Stepwise changes to a nanobody against a Clostridium AadA domain protein

The target was the adenylyltransferase AadA C-terminal domain-containing protein from Clostridium.

Target sequence: MYFDISNAREEIIELRMYTILNLCRVLYYLKENVICSKKEGGQWACSNLPKEYIKTVEKALNCYEKGEEANFNEKGLVNFADFIMNNIDNYFNSEVK

Starting nanobody, numbered sequentially along the chain: EVQLVESGGGLVQPGGSLRLSCTASGMIDGMSIMGWYRQAPGNQRELAATILSNGFAIYADSVKGRFTISRDKNTVYLQMNSLKPEDTAVYYCHLVIWQDSDDVYEYWGQGTQVTVSS

The predicted pose of the binder on its target:
């Protein structure tokens, strides 16, 4: 854990950026059996996820690659995480009858 | 280097239960998934169950409701209930680690035999 007790806004934003990009990496791995970097995971997500999630990923990529400030909406992060987890579940547990 | 130590396999009658465990001997730093794939003779290796480091569990449809995966840091457990002959397979522990440094590591156990036979 590299958090310190001073806890800056940038550290909180950085943690959320890593979470978004790592979830993209997990989903890419599970869907296509591809091991990728955070950049590659985010780029794949921008090309493969529904439109309402792409802006969240784009913010994370811009923060990661360019040092841009990102303002992540808490509800948007939860919705993104829920989407990813449901997608993972659907790939393994399709209810085709 | 991470090593996976599996245990808990064996021979059991239909309807019986087994509990598999797998412990990673190294440091898991970052996001990870840990669980089991299984391979019956003549078949491709397939997911049985896996769990993300945040606790989100994923099950194959064929085991849903009968198997329960859980995780305590470096150790993952698979409780297998209501076992059927079609669950007979070698079960391989599987770990993938997405490190914050963009490195990704994938590990497989040596496998443990589960045999469901009357």
């Amino acid at each position: 854990m590299y958090f310190d007790i001073s806890n800056a806004r940038e550290e909180i934003i950085e943690l959320r950026m890593y979470t978004i990009l790592n979830l993209c990496r997990v989903l890419y791995y599970l869907k296509e059996n591809v091991i990728c970097s955070k950049k590659e995971g985010g780029q794949w997500a921008c090309s493969n996820l529904p439109k309402e999630y792409i802006k969240t990923v784009e913010k994370a990529l811009n923060c990661y690659e360019k040092g841009e400030e990102a303002n992540f909406n808490e509800k948007g992060l939860v919705n993104f995480a829920d989407f990813i987890m449901n997608n993972i579940d659907n790939y393994f547990n399709s209810e085709v009858k | 280097e991470v090593q996976l130590v599996e245990s808990g396999g064996g021979l059991v009658q239909p309807g019986g239960s087994l509990r598999l465990s797998c412990t990673a001997s190294g440091m898991i730093d970052g996001m990870s998934i840990m669980g089991w794939y299984r391979q019956a003779p003549g078949n491709q290796r397939e997911l049985a169950a896996t769990i993300l480091s945040n606790g989100f569990a994923i099950y194959a449809d064929s085991v849903k409701g009968r198997f329960t995966i859980s995780r305590d840091k470096n150790t993952v457990y698979l409780q297998m209930n209501s076992l059927k002959p079609e669950d007979t397979a070698v079960y391989y522990c599987h770990l993938v680690i997405w490190q914050d440094s963009d490195d990704v590591y994938e590990y497989w156990g040596q496998g443990t035999q589960v045999t469901v036979s009357s």

All structures and binding effects described here are computed predictions, not experimental findings.

The first step was I33L in the binder's CDR1, where the isoleucine lay against target Y29. Predicted affinity was essentially unchanged, and the starting design remained the parent sequence. Leucine reached target V26 and L30 as well as Y29, but binder D61 lost its backbone hydrogen bond to target N93, which may have offset the extra packing.

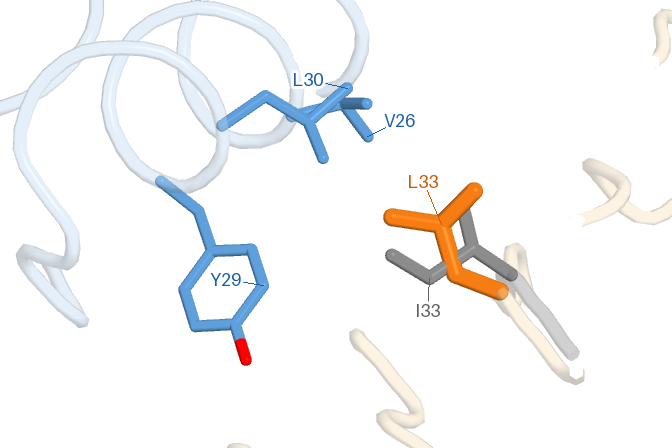
I33L beside target V26, Y29 and L30, with the old side chain in gray, the new one in orange and target residues in blue. Each close-up shows one of several predicted models, with close polar atoms joined by dashes; the description keeps to bonds found in a majority of the models.

Y59Q changed a CDR2 residue whose backbone hydrogen-bonded to target N93. The modelled interaction stayed about as strong, and the swap was not kept. Glutamine made no persistent contact, so neither the tyrosine ring nor that bond seemed to contribute much.

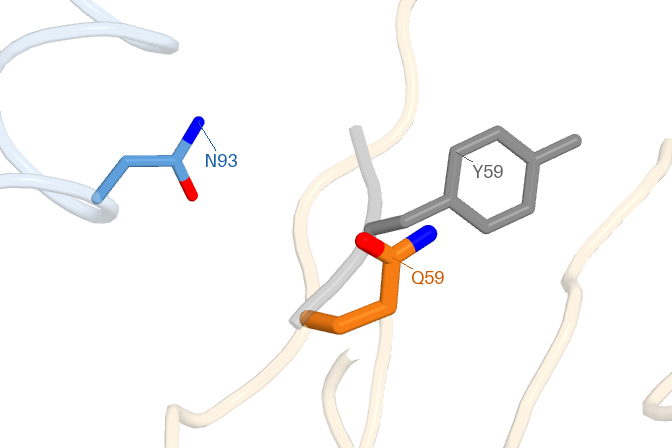
Y59Q near target N93.

The next step combined M31F, N54F, I58L and D102F. In CDR1, M31 had packed against target N22, L23 and V26. In CDR2, N54 grazed target M85, and I58 rested on I88 and F92. In CDR3, D102 formed a salt bridge with target K38, hydrogen-bonded to R25, K38 and Y64, and touched S37. Predicted affinity fell sharply. No reliable pose emerged, and although losing the aspartate's polar network was a plausible cause, the swaps could not be separated.

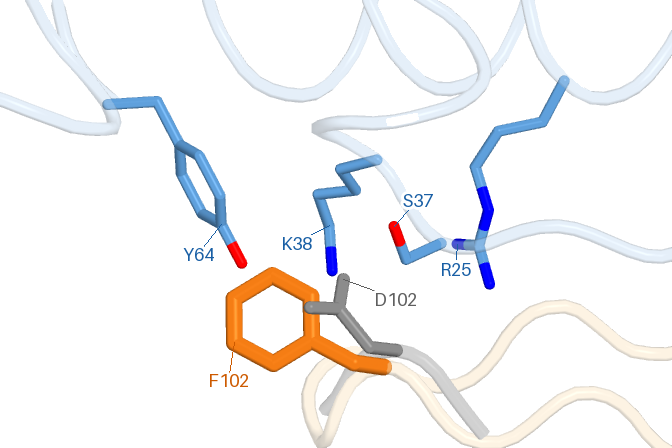
D102F with target R25, S37, K38 and Y64, the variant laid onto the earlier design's pose.

V96Y put a large aromatic side chain in CDR3 where valine had touched target Y29. This variant was predicted to bind more weakly, and its placement was uncertain. The space beside Y29 was probably too small for a tyrosine ring.

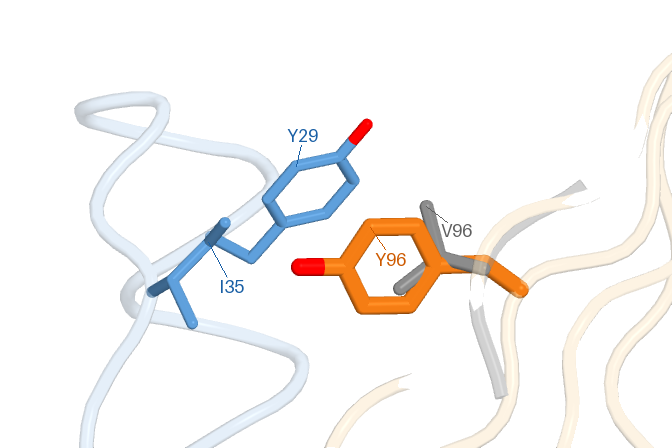
V96Y next to target Y29 and I35.

Further along CDR3, V104H replaced a valine that sat against target I35. The modelled interaction got weaker, with no dependable pose. A larger, more polar imidazole was presumably a poorer partner for the isoleucine.

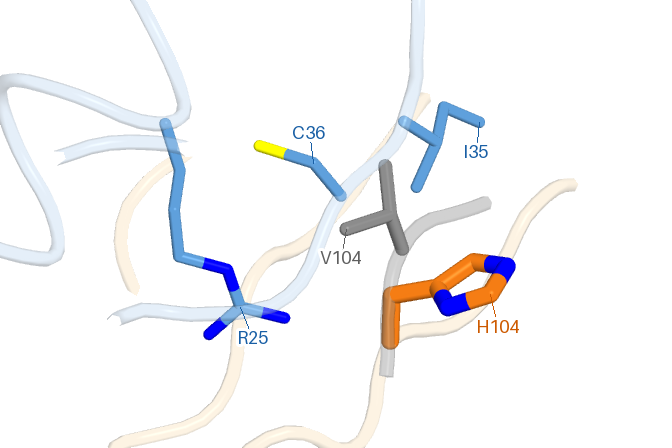
V104H with target R25, I35 and C36.

D102S then shortened the aspartate that paired with target K38 and contacted R25, S37 and Y64. The swap was predicted to diminish binding greatly, and the binder had no clear position on the target. Serine can hydrogen-bond, but it lacks the charge and reach of a carboxylate, which this site apparently needed.

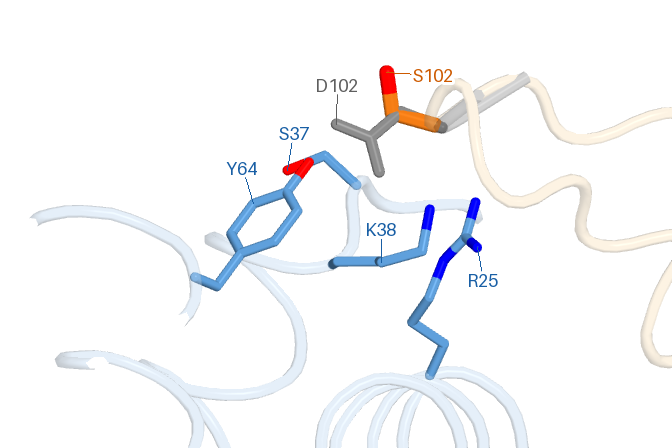
D102S laid onto the earlier design's pose, among target R25, S37, K38 and Y64.

F56N, Y59W, W98S and D102E came together. Binder F56 had lain on target M85, Y59 had its backbone bond to N93, W98 covered R25, V26 and Y29, and D102 held the network around K38. The modelled interaction became much weaker, leaving no trustworthy pose. Glutamate preserved the charge, but its extra length or the loss of aromatic packing at 56 and 98 could each have been responsible.

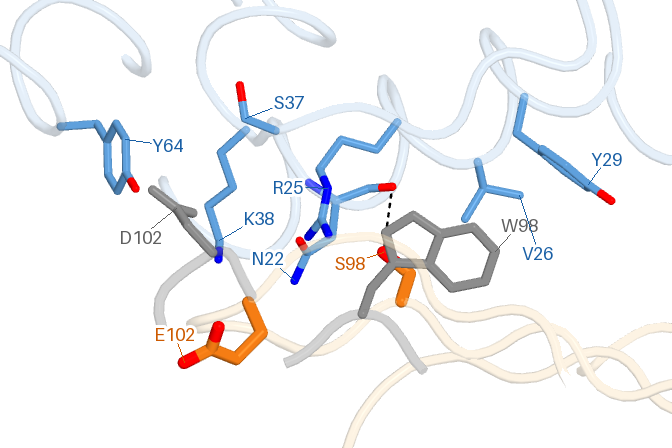
D102E and W98S with target N22, R25, V26, Y29, S37, K38 and Y64.

I58E introduced a charge where the CDR2 isoleucine met target I88 and F92. Predicted affinity dropped steeply, and the complex could not be modelled with confidence. Burying a carboxylate against hydrophobic residues is costly, and nearby target D89 may also have repelled it.

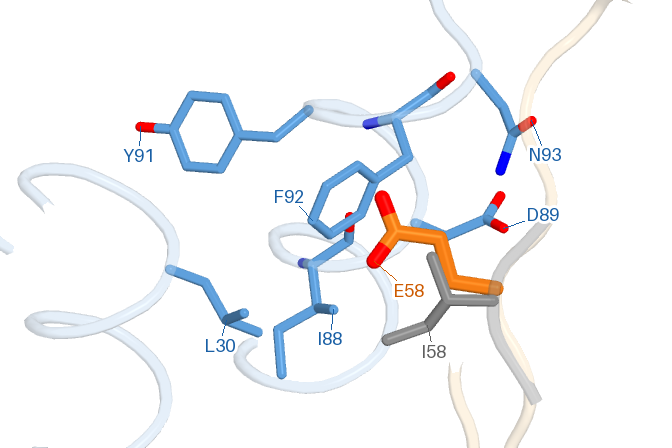
I58E laid onto the earlier design's pose, near target I88, D89 and F92.

N54D altered the CDR2 asparagine that only brushed target M85. The variant was predicted to bind more weakly and gave no convincing pose. So marginal a contact did not explain the result, though the new charge may have been unwelcome. The starting design was still the parent sequence.

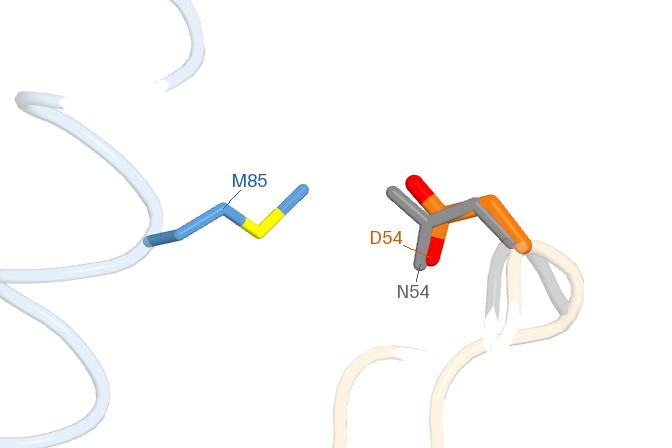
N54D beside target M85, the variant laid onto the earlier design's pose.

W98Y exchanged the CDR3 tryptophan lying across target R25, V26 and Y29 for a smaller aromatic residue. Predicted affinity rose, and this became the parent sequence. Tyrosine kept R25 and V26 but left Y29, and the binder shifted. Framework Y37 now hydrogen-bonded to target Y29, binder I33 reached V26, and binder L52 reached L30, while L52 and F56 left target M85 and I58 left I88. The smaller ring probably let the binder settle into a better overall fit.

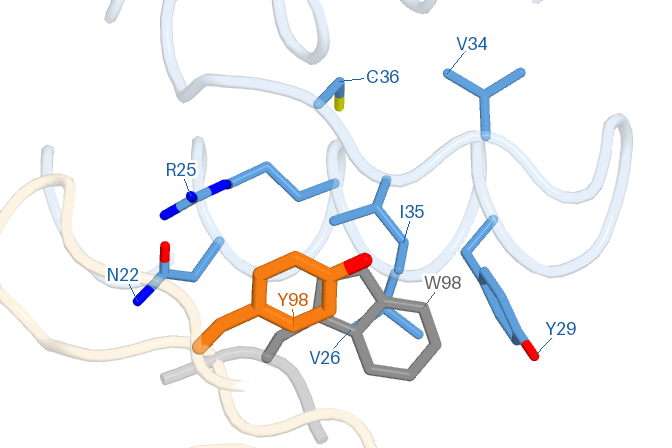
W98Y with target N22, R25, V26, Y29 and I35.

From this parent, D29F, S53N, F56H and Y98F were made together. Binder D29 and S53 had hydrogen-bonded to the target backbone at M1 and I5, respectively. Binder F56 now packed on target L30, I88, D89 and F92, and Y98 on R25 and V26. The modelled interaction weakened, so the set was dropped. F29 and N53 made no lasting contacts, H56 touched target M85 and hydrogen-bonded to D89, and F98 regained target Y29. The pose moved and binder Y37 lost its bond to Y29. The lost hydrogen bonds may have outweighed the gains, but no single swap could be blamed.

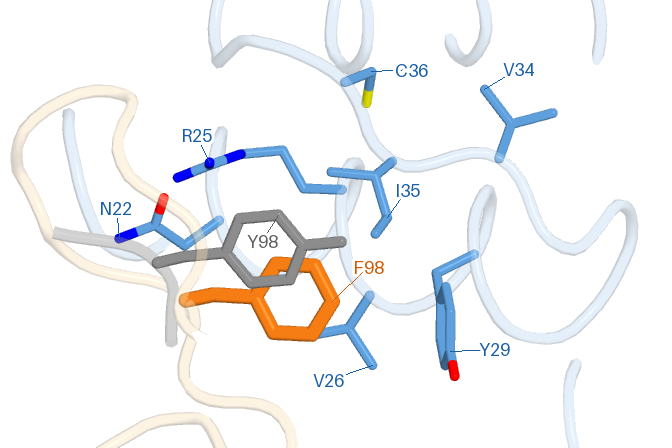
Y98F with target N22, R25, V26, Y29 and I35.

I58F enlarged the CDR2 side chain that in this parent touched target L30 and F92. It was predicted to bind far more weakly. Phenylalanine kept those contacts and added I88 and D89, but binder L52 and F56 both lost target L30, and F56 traded D89 for M85. The new ring may have displaced its neighbours while offering D89 no polar partner. A wider footprint for one residue did not mean a better interface.

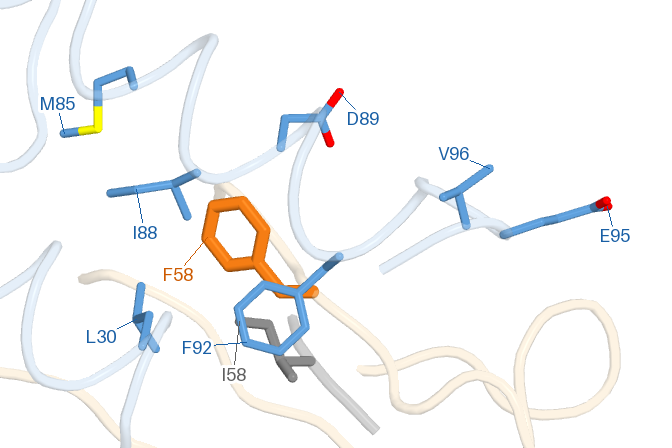
I58F among target L30, M85, I88, D89 and F92.

D102S was tried again in the W98Y background, where the aspartate hydrogen-bonded to target Y64 and, through its backbone, to R25. Predicted affinity fell heavily, and no pose was dependable. This parent showed no salt bridge from D102 to K38, which suggested that the carboxylate mattered beyond that pairing, perhaps by holding Y64 and shaping the loop.

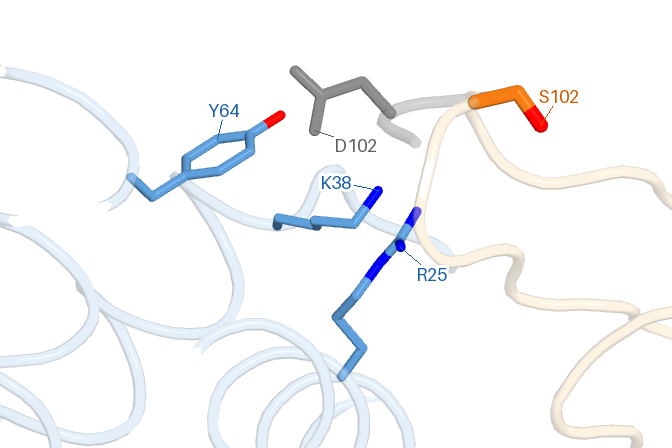
D102S with target R25, K38 and Y64.

Y98M substituted a flexible chain for the ring resting on target R25 and V26. The modelled interaction got far weaker and the binding mode became uncertain. Methionine is hydrophobic too, so the site seemed to want a flat, rigid surface in particular.

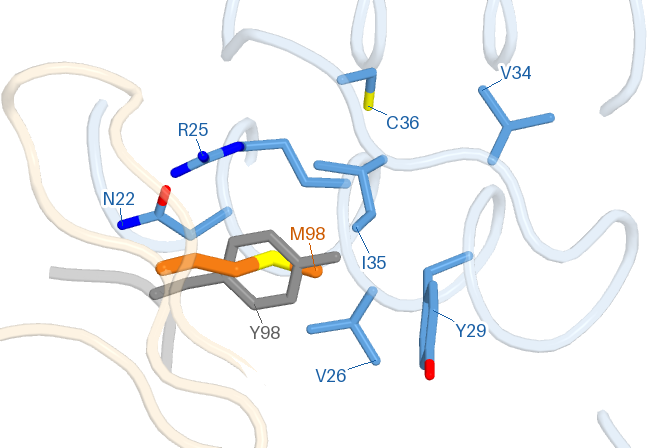
Y98M near target N22, R25, V26 and Y29.

M31F, now alone, changed the CDR1 methionine nestled among target F3, N22, L23 and V26. It was predicted to diminish binding severely, with no credible pose. A rigid ring probably could not follow a space that methionine could bend into.

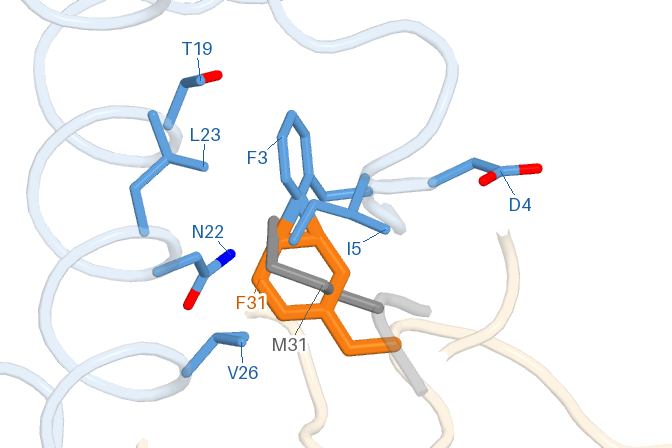
M31F among target F3, T19, N22, L23 and V26.

V96I added one carbon to the CDR3 valine, which in this parent touched target I35. The variant was predicted to bind more tightly and became the parent sequence. Isoleucine spanned target Y29 and I35, and binder I28 picked up a contact with target Y2. Taken with V96Y, this suggested a small gap that a modest aliphatic extension could fill.

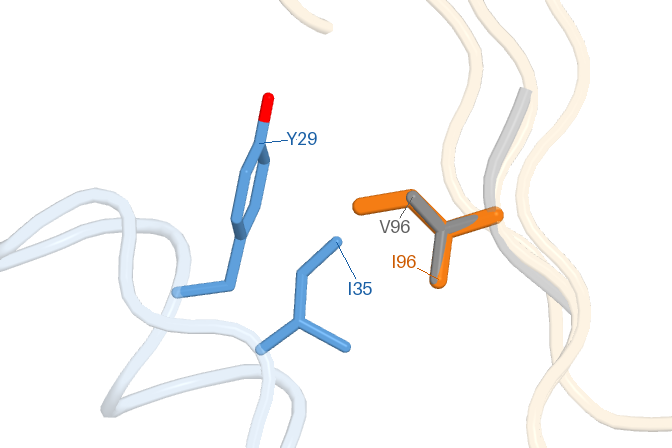
V96I between target Y29 and I35.

M31Q placed an amide of similar length where methionine packed against target F3, N22, L23 and V26. Predicted affinity declined sharply, and the binder could not be placed reliably. Glutamine is flexible but polar, while phenylalanine is hydrophobic but rigid, so the site appeared to need both of methionine's qualities.

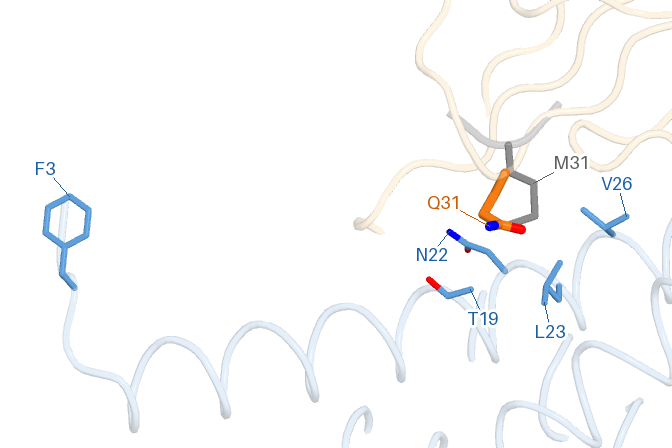
M31Q with target F3, T19, N22, L23 and V26.

Another step combined I28V, H94S, Y98W and D100T. Binder I28 had touched target Y2, H94 lay on Y29, Y98 covered R25 and V26, and the D100 backbone bonded to K38. The modelled interaction was much weaker, and the parent sequence stood. V28 and S94 lost steady contact with the target, W98 reached Y29 again, and T100 kept the backbone bond. The pose shifted, restoring some CDR2 packing on target M85 and I88 but breaking hydrogen bonds from binder D29 and G30 to the target's N-terminal backbone. Undoing W98Y likely contributed, though its share was not isolated.

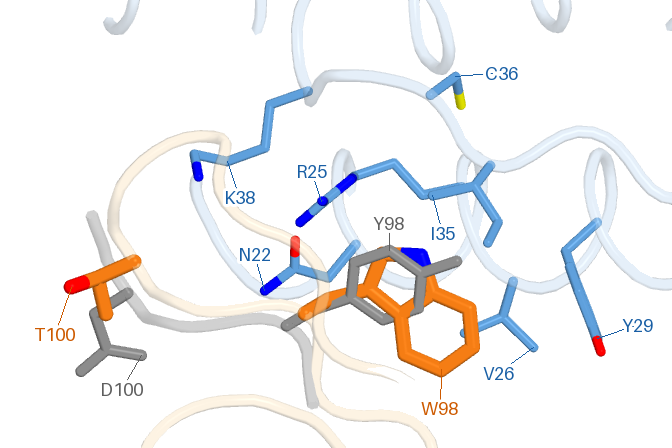
Y98W and D100T with target R25, V26, Y29 and K38.

I33L, F56H, I58W and S101P were then made in one step. Binder I33 had packed on target V26 and Y29, F56 on L30, I88, D89 and F92, and I58 on L30 and F92, while the S101 backbone bonded to K38. The combination was predicted to boost binding and was carried forward. L33 added target L30, and the P101 backbone bonded to both K38 and Y64. H56 touched target M85, W58 spread over L30, M85, I88 and F92, and both hydrogen-bonded to D89. As the pose shifted, framework L47 and K64 engaged target F92, while CDR1 lost its contacts with M1 and Y2.

Unlike phenylalanine, tryptophan and histidine carry ring NH groups, so they could plausibly pack here while also satisfying D89. Still, no swap could take the credit alone: I33L had been neutral by itself, and F56H had also appeared in a set predicted to bind more weakly.

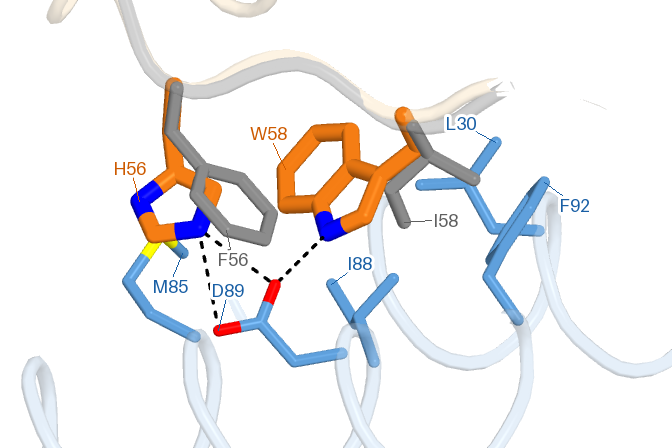
I58W and F56H with target L30, M85, I88, D89 and F92, the old binder laid onto the new pose.

That variant was the best of the run. It carried I33L, F56H, I58W, V96I, W98Y and S101P, had a confidently modelled interface, and was predicted to bind far more tightly than the starting design.

Final sequence: EVQLVESGGGLVQPGGSLRLSCTASGMIDGMSLMGWYRQAPGNQRELAATILSNGHAWYADSVKGRFTISRDKNTVYLQMNSLKPEDTAVYYCHLIIYQDPDDVYEYWGQGTQVTVSS

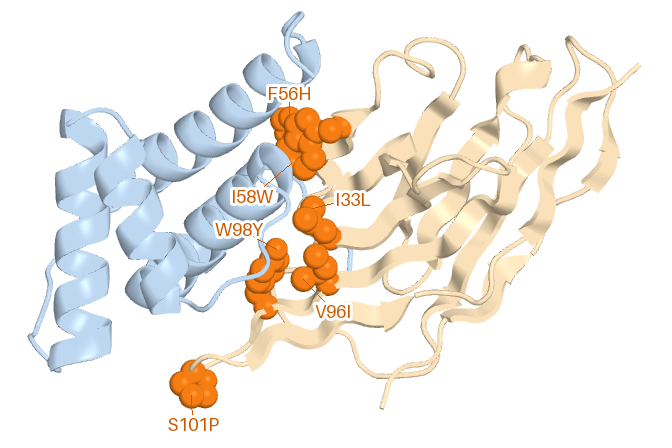
The final complex, with the target in pale blue, the binder in pale orange and the side chains that differ from the start as orange spheres.

For this target, the predictions favored closely fitted hydrophobic packing on the helix running from N22 to L30. That meant a flexible, nonpolar methionine at binder position 31, tyrosine at 98, and isoleucine at 96 to bridge target Y29 and I35, with binder Y37 and H94 also meeting Y29. On the target helix bearing M85, I88, D89 and F92, they favored rings able both to pack and to donate a hydrogen bond, although H56 and W58 were supported only as part of a combination. Around target I35, K38 and Y64, they favored valine at binder position 104 and aspartate at 102, alongside backbone hydrogen bonds from CDR3.

The predictions went against phenylalanine or glutamine at binder position 31, aspartate at 54, glutamate or a lone phenylalanine swap at 58, tyrosine at 96, methionine at 98, serine at 102 and histidine at 104.